The target is an antibiotic biosynthesis monooxygenase from Bacillota.

Target sequence: MIKVVAKAKLKPGIAVEDYLVQARELVAETRKEEGCITYALHQDINDPSVVTMLEEWVDEEALNRHGQAEHVKRIVPGLKELRESSEINIYKEVE

Starting nanobody binder, numbered sequentially along its chain: EVQLVESGGGLVQPGGSLRLSCAASGFTFSDYSMSWVRQAPGKGLEWIGRISSSGSANYNPSLESLVTISRDNSKNTLYLQMNSLRAEDTATYYCARGGFYYPDFDVIAGIDVWGQGTTVTVSS

The two are predicted to dock like this:
Amino acid sequence: MIKVVAKAKLKPGIAVEDYLVQARELVAETRKEEGCITYALHQDINDPSVVTMLEEWVDEEALNRHGQAEHVKRIVPGLKELRESSEINIYKEVE
Amino acid sequence: EVQLVESGGGLVQPGGSLRLSCAASGFTFSDYSMSWVRQAPGKGLEWIGRISSSGSANYNPSLESLVTISRDNSKNTLYLQMNSLRAEDTATYYCARGGFYYPDFDVIAGIDVWGQGTTVTVSS
């Protein structure tokens, strides 16, 4: 099982709703993918311009297929244009 | 010891083609997906593509028309065919065990063994 914490800080002056509208479509389509356990967009309680996707995937192959998905190729470029910075961490459970 | 050793790099003229090889040893090659990654001078890592243990490949969309990844499990060898090379294709090319690309954040993840790299220079 793979967990992903994908944090983004939006550019100054961006209406956060412009980002959220596109991101909600990404969430809806991604949740339909085989091997997607959790895919949920979150906003920082203290900073509305910080948004984070919290994800769980059954394995690396599921995450690889996600990266090739039509909805990712279509939606993600518009999201990237609105971000000032980003940080992603990808985890496997330690036993 | 698990090892990946790239070969086939060198100087190529613009418009030319080149085939890189990666010799794998110390593990059951046929059980693993494999990746090619490159790094241009002064730049970050760029994922080229991945090939599954069964031979199904997927590529960085920006490179898909220029590259082909293949493997020969009987020879424990991974290949990268590059065509129509340009100056911007000058880089060190790495063979890697595992690996996938997360395009949302431009992250290469899941690589547990890297080769030493082979240098390709495209120069007129």
């Amino acid at each position: 099982m793979i967990k992903v914490v994908a944090k983004a800080k939006l550019k100054p002056g961006i209406a956060v709703e412009d980002y959220l509208v596109q991101a909600r479509e990404l969430v809806a389509e991604t949740r339909k993918e085989e091997g997607c356990i959790t895919y949920a967009l979150h906003q920082d309680i203290n900073d509305p311009s910080v948004v984070t996707m919290l994800e769980e995937w059954v394995d690396e192959e599921a995450l690889n297929r996600h990266g090739q998905a039509e909805h990712v190729k279509r939606i993600v470029p518009g999201l990237k244009e609105l971000r000032e910075s980003s940080e992603i961490n990808i985890y496997k459970e330690v036993e | 010891e698990v090892q990946l050793v790239e070969s086939g790099g060198g100087l190529v003229q613009p418009g030319g083609s080149l085939r890189l090889s990666c010799a794998a040893s110390g593990f059951t090659f046929s059980d693993y997906s494999m990746s090619w990654v490159r790094q241009a001078p002064g730049k970050g890592l760029e994922w080229i593509g991945r090939i599954s243990s069964s031979g199904s490949a997927n590529y960085n969309p920006s490179l898909e028309s220029l590259v082909t990844i293949s493997r020969d499990n009987s020879k424990n060898t991974l290949y990268l065919q590059m065509n129509s090379l340009r100056a911007e294709d000058t880089a060190t090319y790495y063979c890697a065990r595992g690996g996938f690309y997360y395009p949302d954040f431009d992250v290469i993840a899941g690589i547990d063994v890297w080769g030493q790299g082979t240098t390709v220079t495209v120069s007129s």

All structures and binding changes here are computed predictions rather than measurements.

Binder Asn58, in CDR2, hydrogen-bonds to target Asn64 and touches Gln68; binder Tyr102, in CDR3, hydrogen-bonds to target Glu55 and touches Leu63 and Ile88. Will Asn58→Thr with Tyr102→Asn let the binder engage the target more strongly?

Yes, more strongly, by prediction. Thr58 meets target Glu60, and Asn102 keeps only target Ile88. The pose shifts, and the contacts don't explain the gain. This variant becomes the reference, the design to build on and compare against.

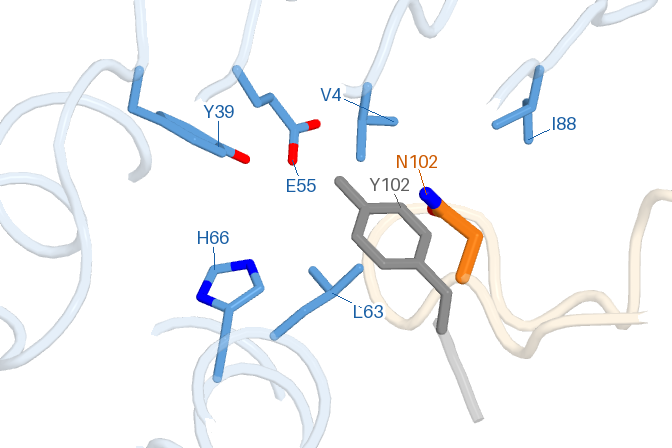
Tyr102→Asn near target Glu55, Leu63 and Ile88, with the old side chain gray, the new orange and target residues blue. Here and below, any dashes link polar atoms that lie close in one sampled model; a bond that most other predictions lack is treated as absent in the text.

In CDR3, Asp104 hydrogen-bonds to target Tyr39 and His66, while Phe105 nestles among target Ala6, Ala8, Arg83, Ser86 and Ile88. Can you assess whether Asp104→Leu with Phe105→Asp damages binding?

It does; predicted binding suffers badly, and no reliable pose emerges. Exchanging charged and hydrophobic character probably mismatches the two sites.

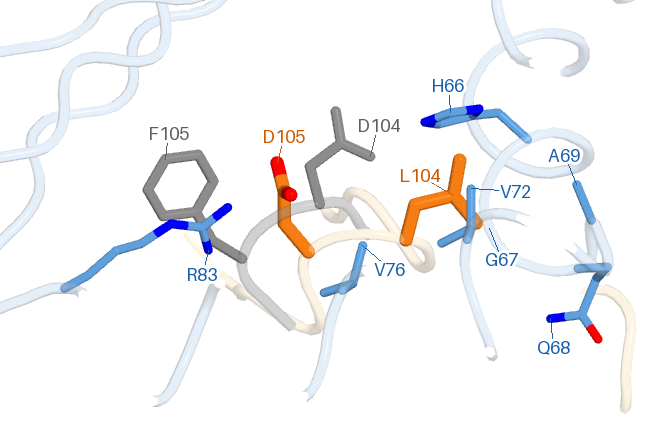
Asp104→Leu and Phe105→Asp, laid onto the reference pose, near target His66, Val76 and Arg83.

Binder Asn102 touches target Ile88, and Asp104 bonds to target Tyr39 and His66. In your view, is Asn102→Arg with Asp104→Glu a gain or a loss?

Seemingly a large loss in modelled binding, with no dependable placement. Glutamate preserves the charge, so the extra length of either side chain may be responsible.

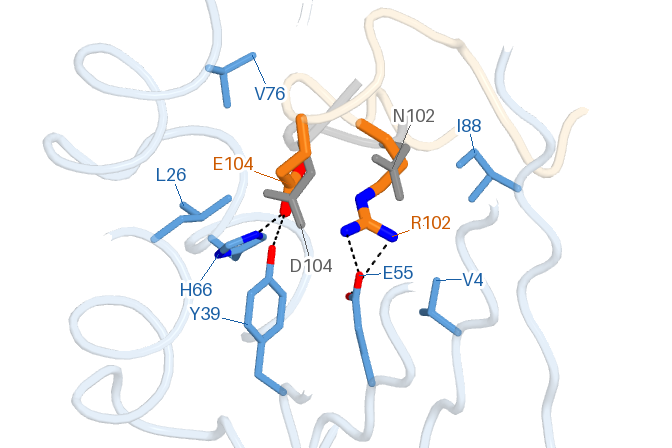
Asn102→Arg and Asp104→Glu near target Tyr39, Glu55, His66 and Ile88.

Does Asp104→Leu with Phe105→Trp, changing the residues that face target His66 and Ala6 respectively, leave binding intact?

No, it severely impairs predicted binding, and the pose is uncertain. Leucine cannot make aspartate's side-chain hydrogen bonds, and tryptophan may be too bulky.

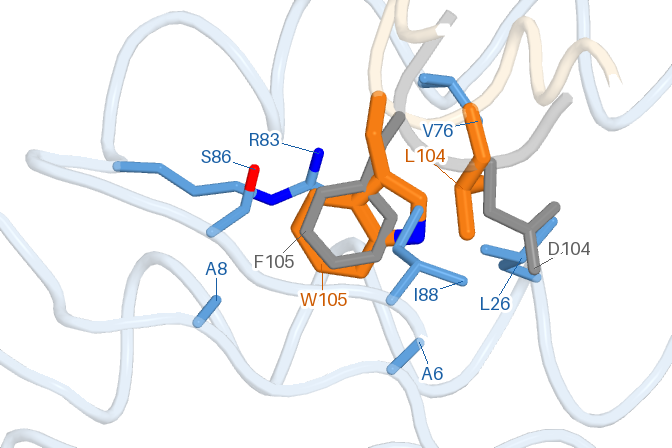
Asp104→Leu and Phe105→Trp near target Ala6, Val76 and Arg83.

Binder Phe105 lies against target Ala6 and Ile88, and Asp106 forms a salt bridge with target Lys80. Would a variant with Phe105→Asn and Asp106→Gln outcompete the reference?

No, it is expected to lose heavily. No convincing complex forms, plausibly for want of the ring, the charge pair or both.

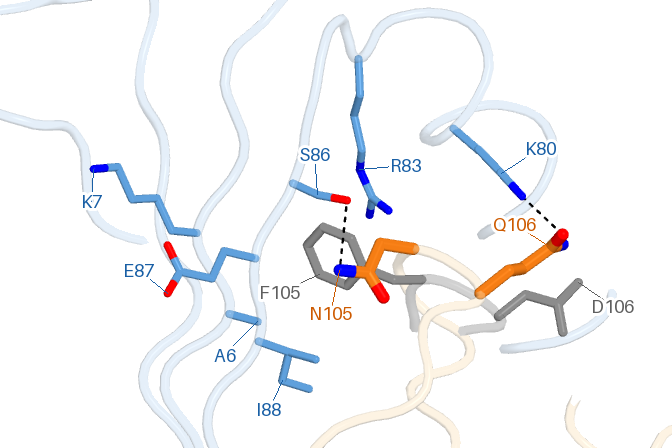
Phe105→Asn and Asp106→Gln near target Ala6, Lys80 and Ile88.

Binder Asn102 and Phe105 both touch target Ile88. Will Asn102→Val with Phe105→Thr strengthen the binder's hold?

No, the modelled hold is weaker. Val102 touches target Ile88 and Ile90, but Thr105 retains only target Ile88, suggesting that threonine underfills the space the ring occupied.

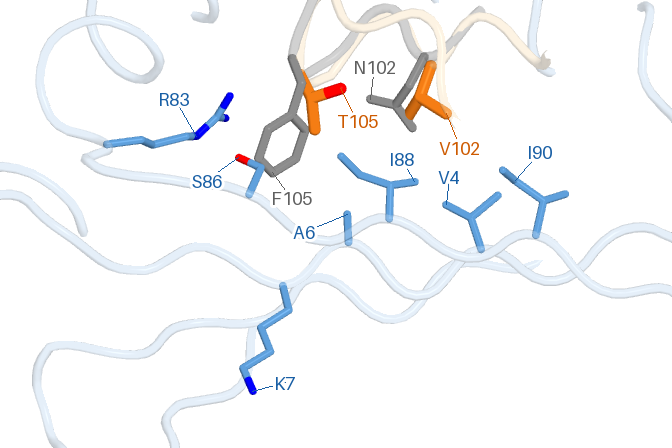
Asn102→Val and Phe105→Thr near target Ala6, Ile88 and Ile90.

Binder Asp104 bonds to target Tyr39 and His66, beside Phe105 on target Arg83. Does Asp104→Lys with Phe105→Leu damage binding?

It does; computed binding suffers greatly, leaving no trustworthy pose. A long, positive side chain may be unwelcome near target Arg83, though leucine could contribute.

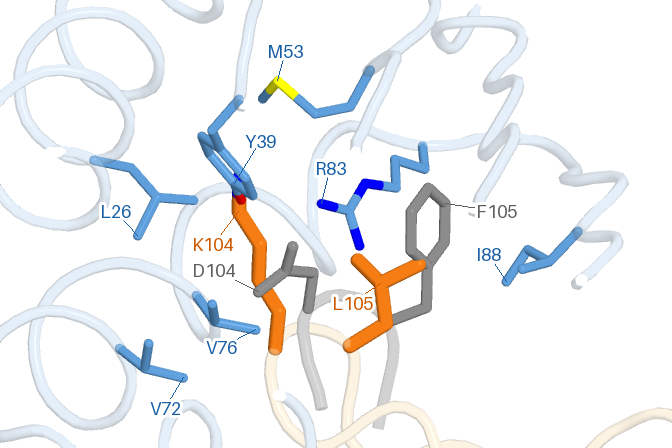
Asp104→Lys and Phe105→Leu, laid onto the reference pose, near target Tyr39, Arg83 and Ile88.

Binder Pro103 rests on target Leu63 and Gly67, and Phe105 on target Ala6 and Ile88. Would you call Pro103→Asp with Phe105→His a gain or a loss?

Apparently a steep loss in predicted binding, with the pose unresolved. Proline may brace the loop, and both replacements bring polarity to largely nonpolar contacts.

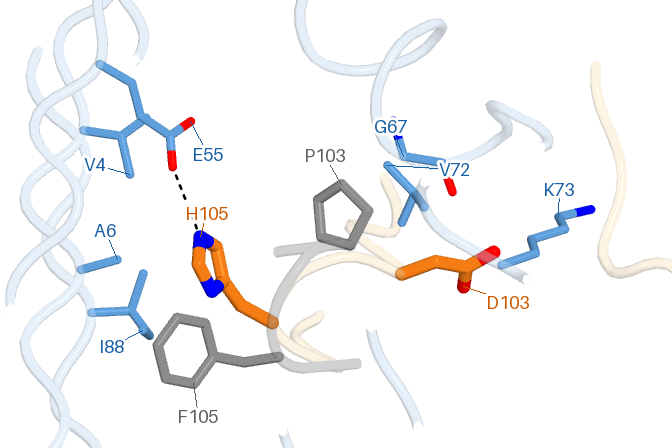
Pro103→Asp and Phe105→His near target Ala6, Gly67 and Ile88.

Binder Ala109 grazes target Ile88, while Pro103 covers target Leu63 and Gly67. Does Pro103→His with Ala109→Trp leave binding intact?

No, modelled binding is sharply impaired. The binder finds no clear placement, perhaps because either larger residue distorts CDR3.

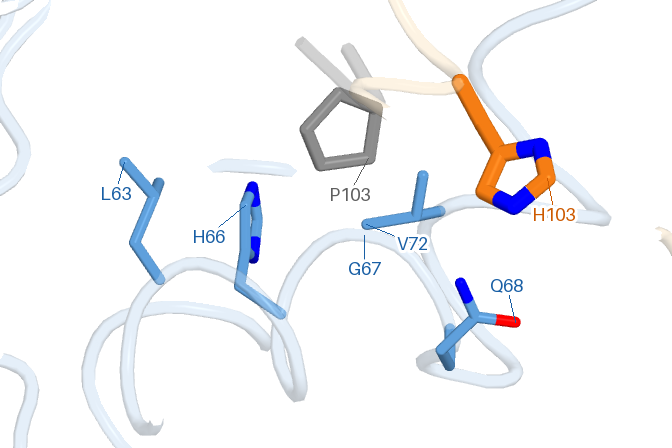
Pro103→His near target Leu63, His66 and Gly67.

Binder Asn102 touches only target Ile88, and Phe105 sits by target Ala6 and Arg83. Would a variant with Asn102→Tyr and Phe105→Tyr outcompete the reference?

Yes, the prediction suggests it would, and it becomes the reference. The restored Tyr102 hydrogen-bonds to target Glu55 and contacts Val4, Ala6 and Ile88. Tyr105 keeps the ring's packing, adds target Lys7 and hydrogen-bonds to the backbone of Ala6. Either tyrosine may help by combining packing with a polar anchor.

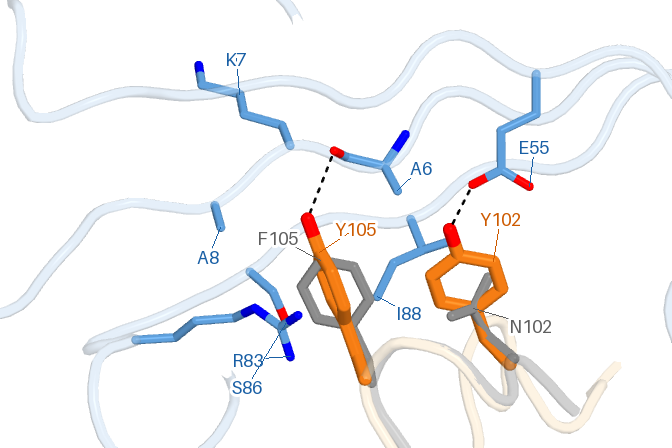
Asn102→Tyr and Phe105→Tyr near target Ala6, Glu55 and Ile88.

Binder Asp104 bonds to target Tyr39 and His66 but lies near Glu55, another negative charge. Will Asp104→Asn let the binder engage more strongly?

No, far less strongly, by prediction. Asn104 keeps those hydrogen bonds, while binder Thr58 and Tyr59 lose contacts with target Glu60 and Asn64. The local contacts don't explain so large a drop; the charge itself may matter, perhaps because target Arg83 is close.

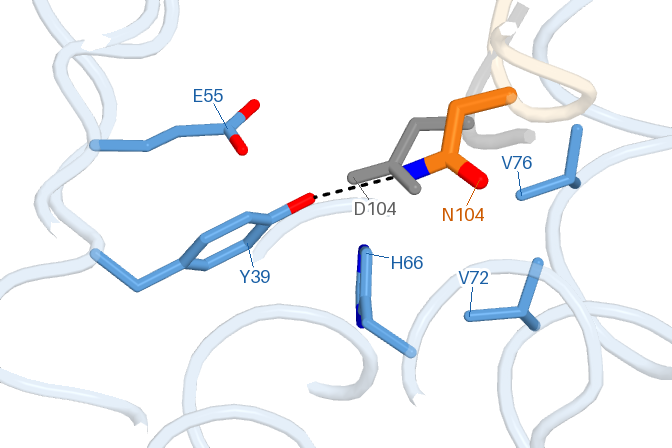
Asp104→Asn near target Tyr39, Glu55 and His66.

Binder Pro103 sits against target Leu63 and Gly67. Can you judge whether Pro103→Trp damages binding?

It does; predicted binding suffers. Trp103 touches only target Gly67, and binder Thr58 and Tyr59 again lose contacts. Compact, rigid proline probably seats the loop better.

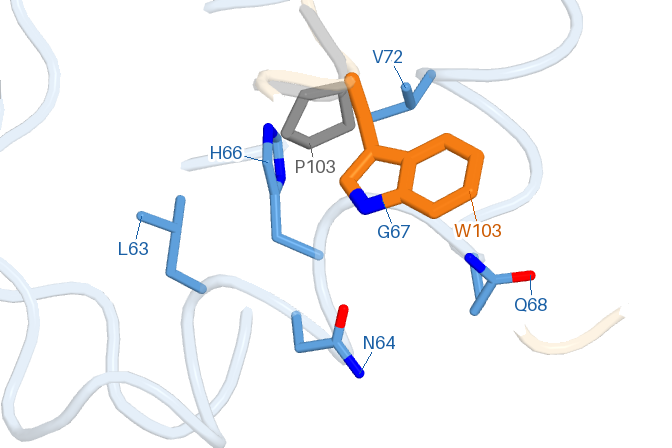
Pro103→Trp near target Leu63, Asn64 and Gly67.

Binder Val107 just brushes target Ile88. Is Val107→Ile a gain or a loss, in your view?

Seemingly neither; the prediction is a wash, and valine stays. Ile107 only skims target Ser86 and Ile88, so its extra carbon probably buries little surface.

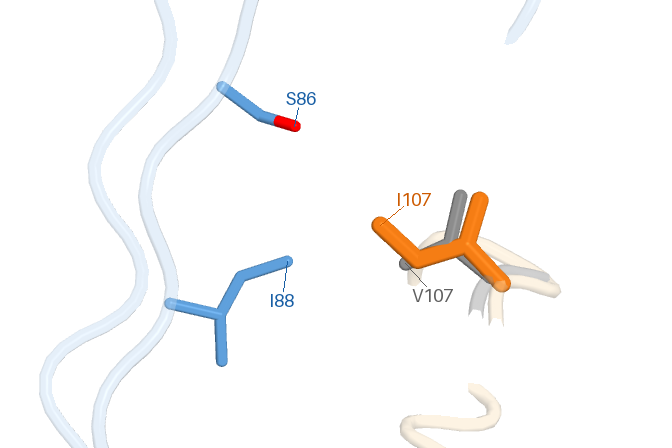
Val107→Ile near target Ser86 and Ile88.

Binder Tyr102 bonds to target Glu55 and contacts Val4, Ala6 and Ile88. Does Tyr102→Trp leave binding intact?

No, it greatly impairs computed binding. Trp102 reaches target Trp57 and Leu63 but loses the Glu55 hydrogen bond, and binder Tyr105 slips off target Lys7 and Ala8. The larger ring seems to cost a polar anchor and disturb nearby packing.

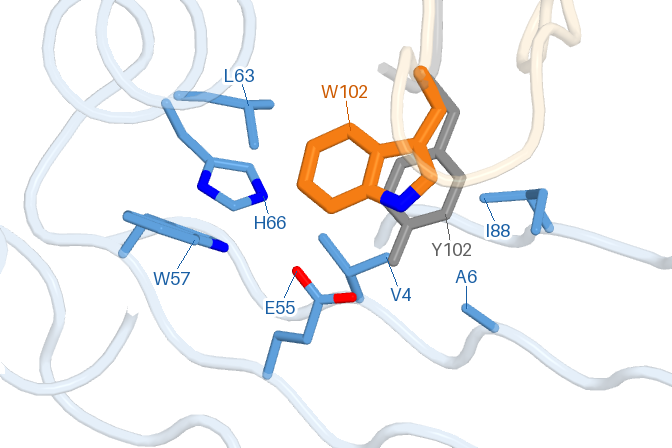
Tyr102→Trp near target Glu55, Trp57 and Leu63.

Binder Asp104 bonds to target Tyr39 and His66, and Val107 grazes target Ile88. Would a variant with Asp104→Asn and Val107→Ile outcompete the reference?

No, it is predicted to lose by far, with no settled pose. Given how each mutation fares alone, Asp104→Asn is the likely cause.

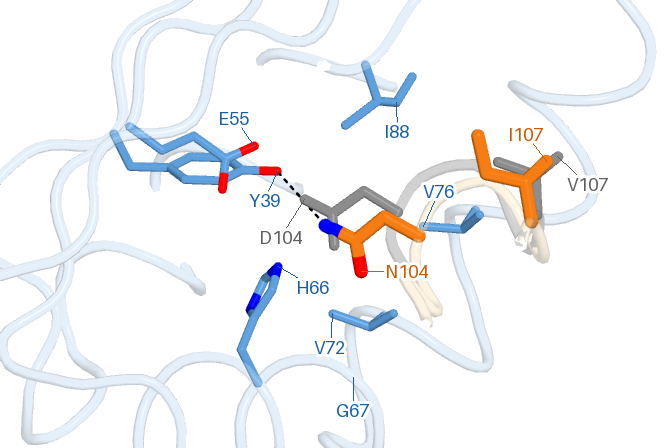
Asp104→Asn and Val107→Ile near target Tyr39, His66 and Ile88.

Binder Tyr102 lies among target Val4, Ala6 and Ile88, bonded to Glu55. Will Tyr102→His make the binder engage more strongly?

Yes, predicted binding strengthens, making this the reference. His102 keeps the bond to target Glu55 and touches Leu63 and Ile88. Binder Phe100 trades target Ile88 for Ile2, Glu60 and Leu63, although binder Tyr105 loses its bond to the target backbone. The smaller ring may preserve the anchor while letting Phe100 settle.

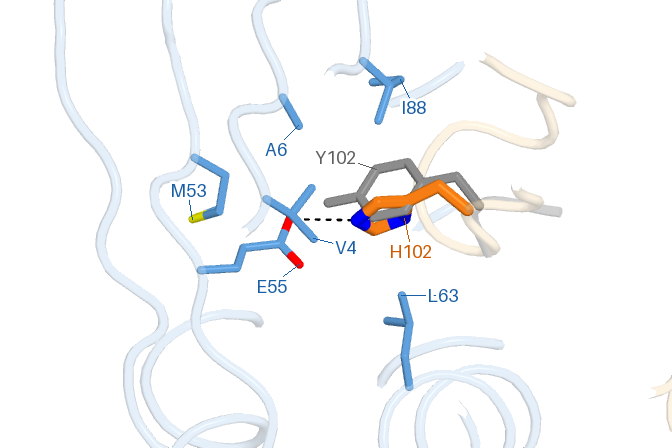
Tyr102→His near target Glu55, Leu63 and Ile88.

Binder Phe100 covers target Ile2, Glu60, Leu63 and Ile90. Does Phe100→Leu damage binding?

It does; modelled binding suffers. Leu100 misses target Ile2, and binder His102 loses target Ile88. This mostly hydrophobic patch probably prefers a ring's breadth.

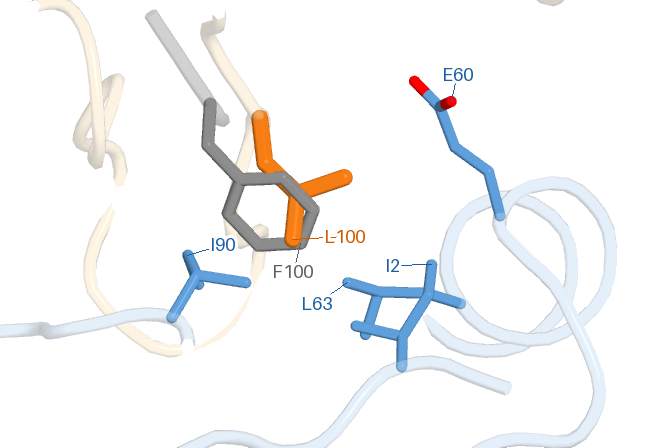
Phe100→Leu near target Ile2, Glu60, Leu63 and Ile90.

Binder Tyr105 contacts target Ala6, Arg83 and Ile88, and Ala109 now rests on target Ile88 too. Would you call Tyr105→Thr with Ala109→Phe a gain or a loss?

Seemingly a major loss in predicted binding, without a credible pose. Threonine may leave a gap, or phenylalanine may crowd target Ile88.

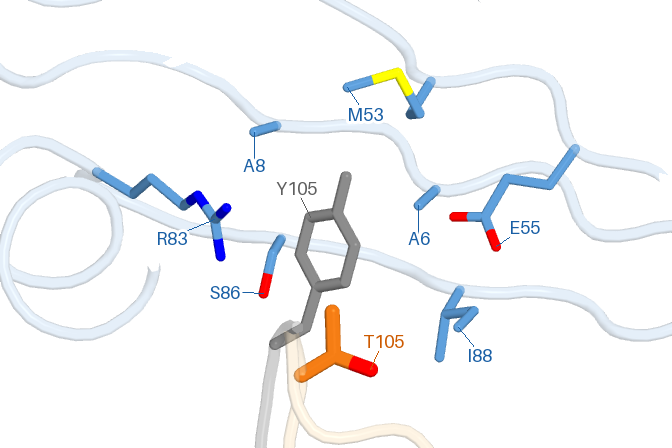
Tyr105→Thr near target Ala6, Arg83 and Ile88.

Binder Gly110 makes no consistent contact with the target. Does Gly110→Tyr leave binding intact?

No, predicted binding falls drastically, and no firm pose remains. Contacts don't explain this; the loop may need glycine's flexibility or small size.

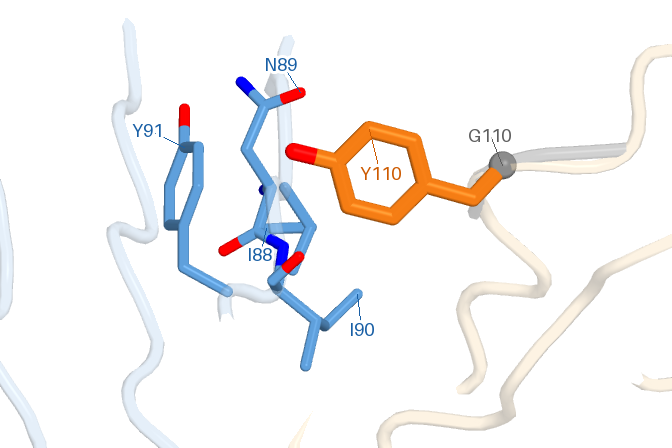
Gly110→Tyr, laid onto the reference pose, near target Ile88, Asn89, Ile90 and Tyr91.

The best design carries Asn58→Thr, Tyr102→His and Phe105→Tyr, and is predicted to bind far better than the start.

Final sequence: EVQLVESGGGLVQPGGSLRLSCAASGFTFSDYSMSWVRQAPGKGLEWIGRISSSGSATYNPSLESLVTISRDNSKNTLYLQMNSLRAEDTATYYCARGGFYHPDYDVIAGIDVWGQGTTVTVSS

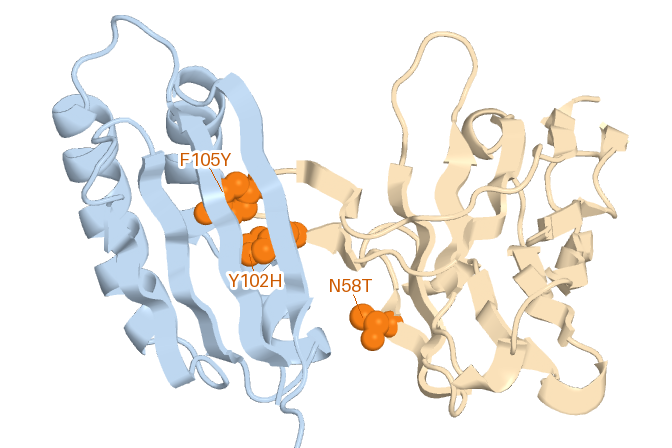
The final complex, with the target pale blue, the binder pale orange and side chains differing from the start as orange spheres.

The predictions favor a binder whose CDR3 combines aromatic packing with well-placed polar groups. Single mutations give the clearest preferences: phenylalanine at 100 over target Ile2, Leu63 and Ile90; histidine at 102, bonded to target Glu55; proline at 103 against target Leu63 and Gly67; and aspartate at 104, bonded to target Tyr39 and His66, where even asparagine is a poor substitute.

Paired mutations suggest, less firmly, tyrosine or phenylalanine at binder position 105, among target Ala6, Arg83 and Ile88, and a negative charge at 106 for target Lys80. CDR2 adds contacts with target Glu60 and Asn64, though the contribution of binder Thr58 is never isolated. Binder position 107 accepts valine or isoleucine. The predictions argue against tryptophan at 102 or 103, losing the charge at 104 and a bulky replacement for Gly110, and probably against small polar residues at 105 or large rings at 109.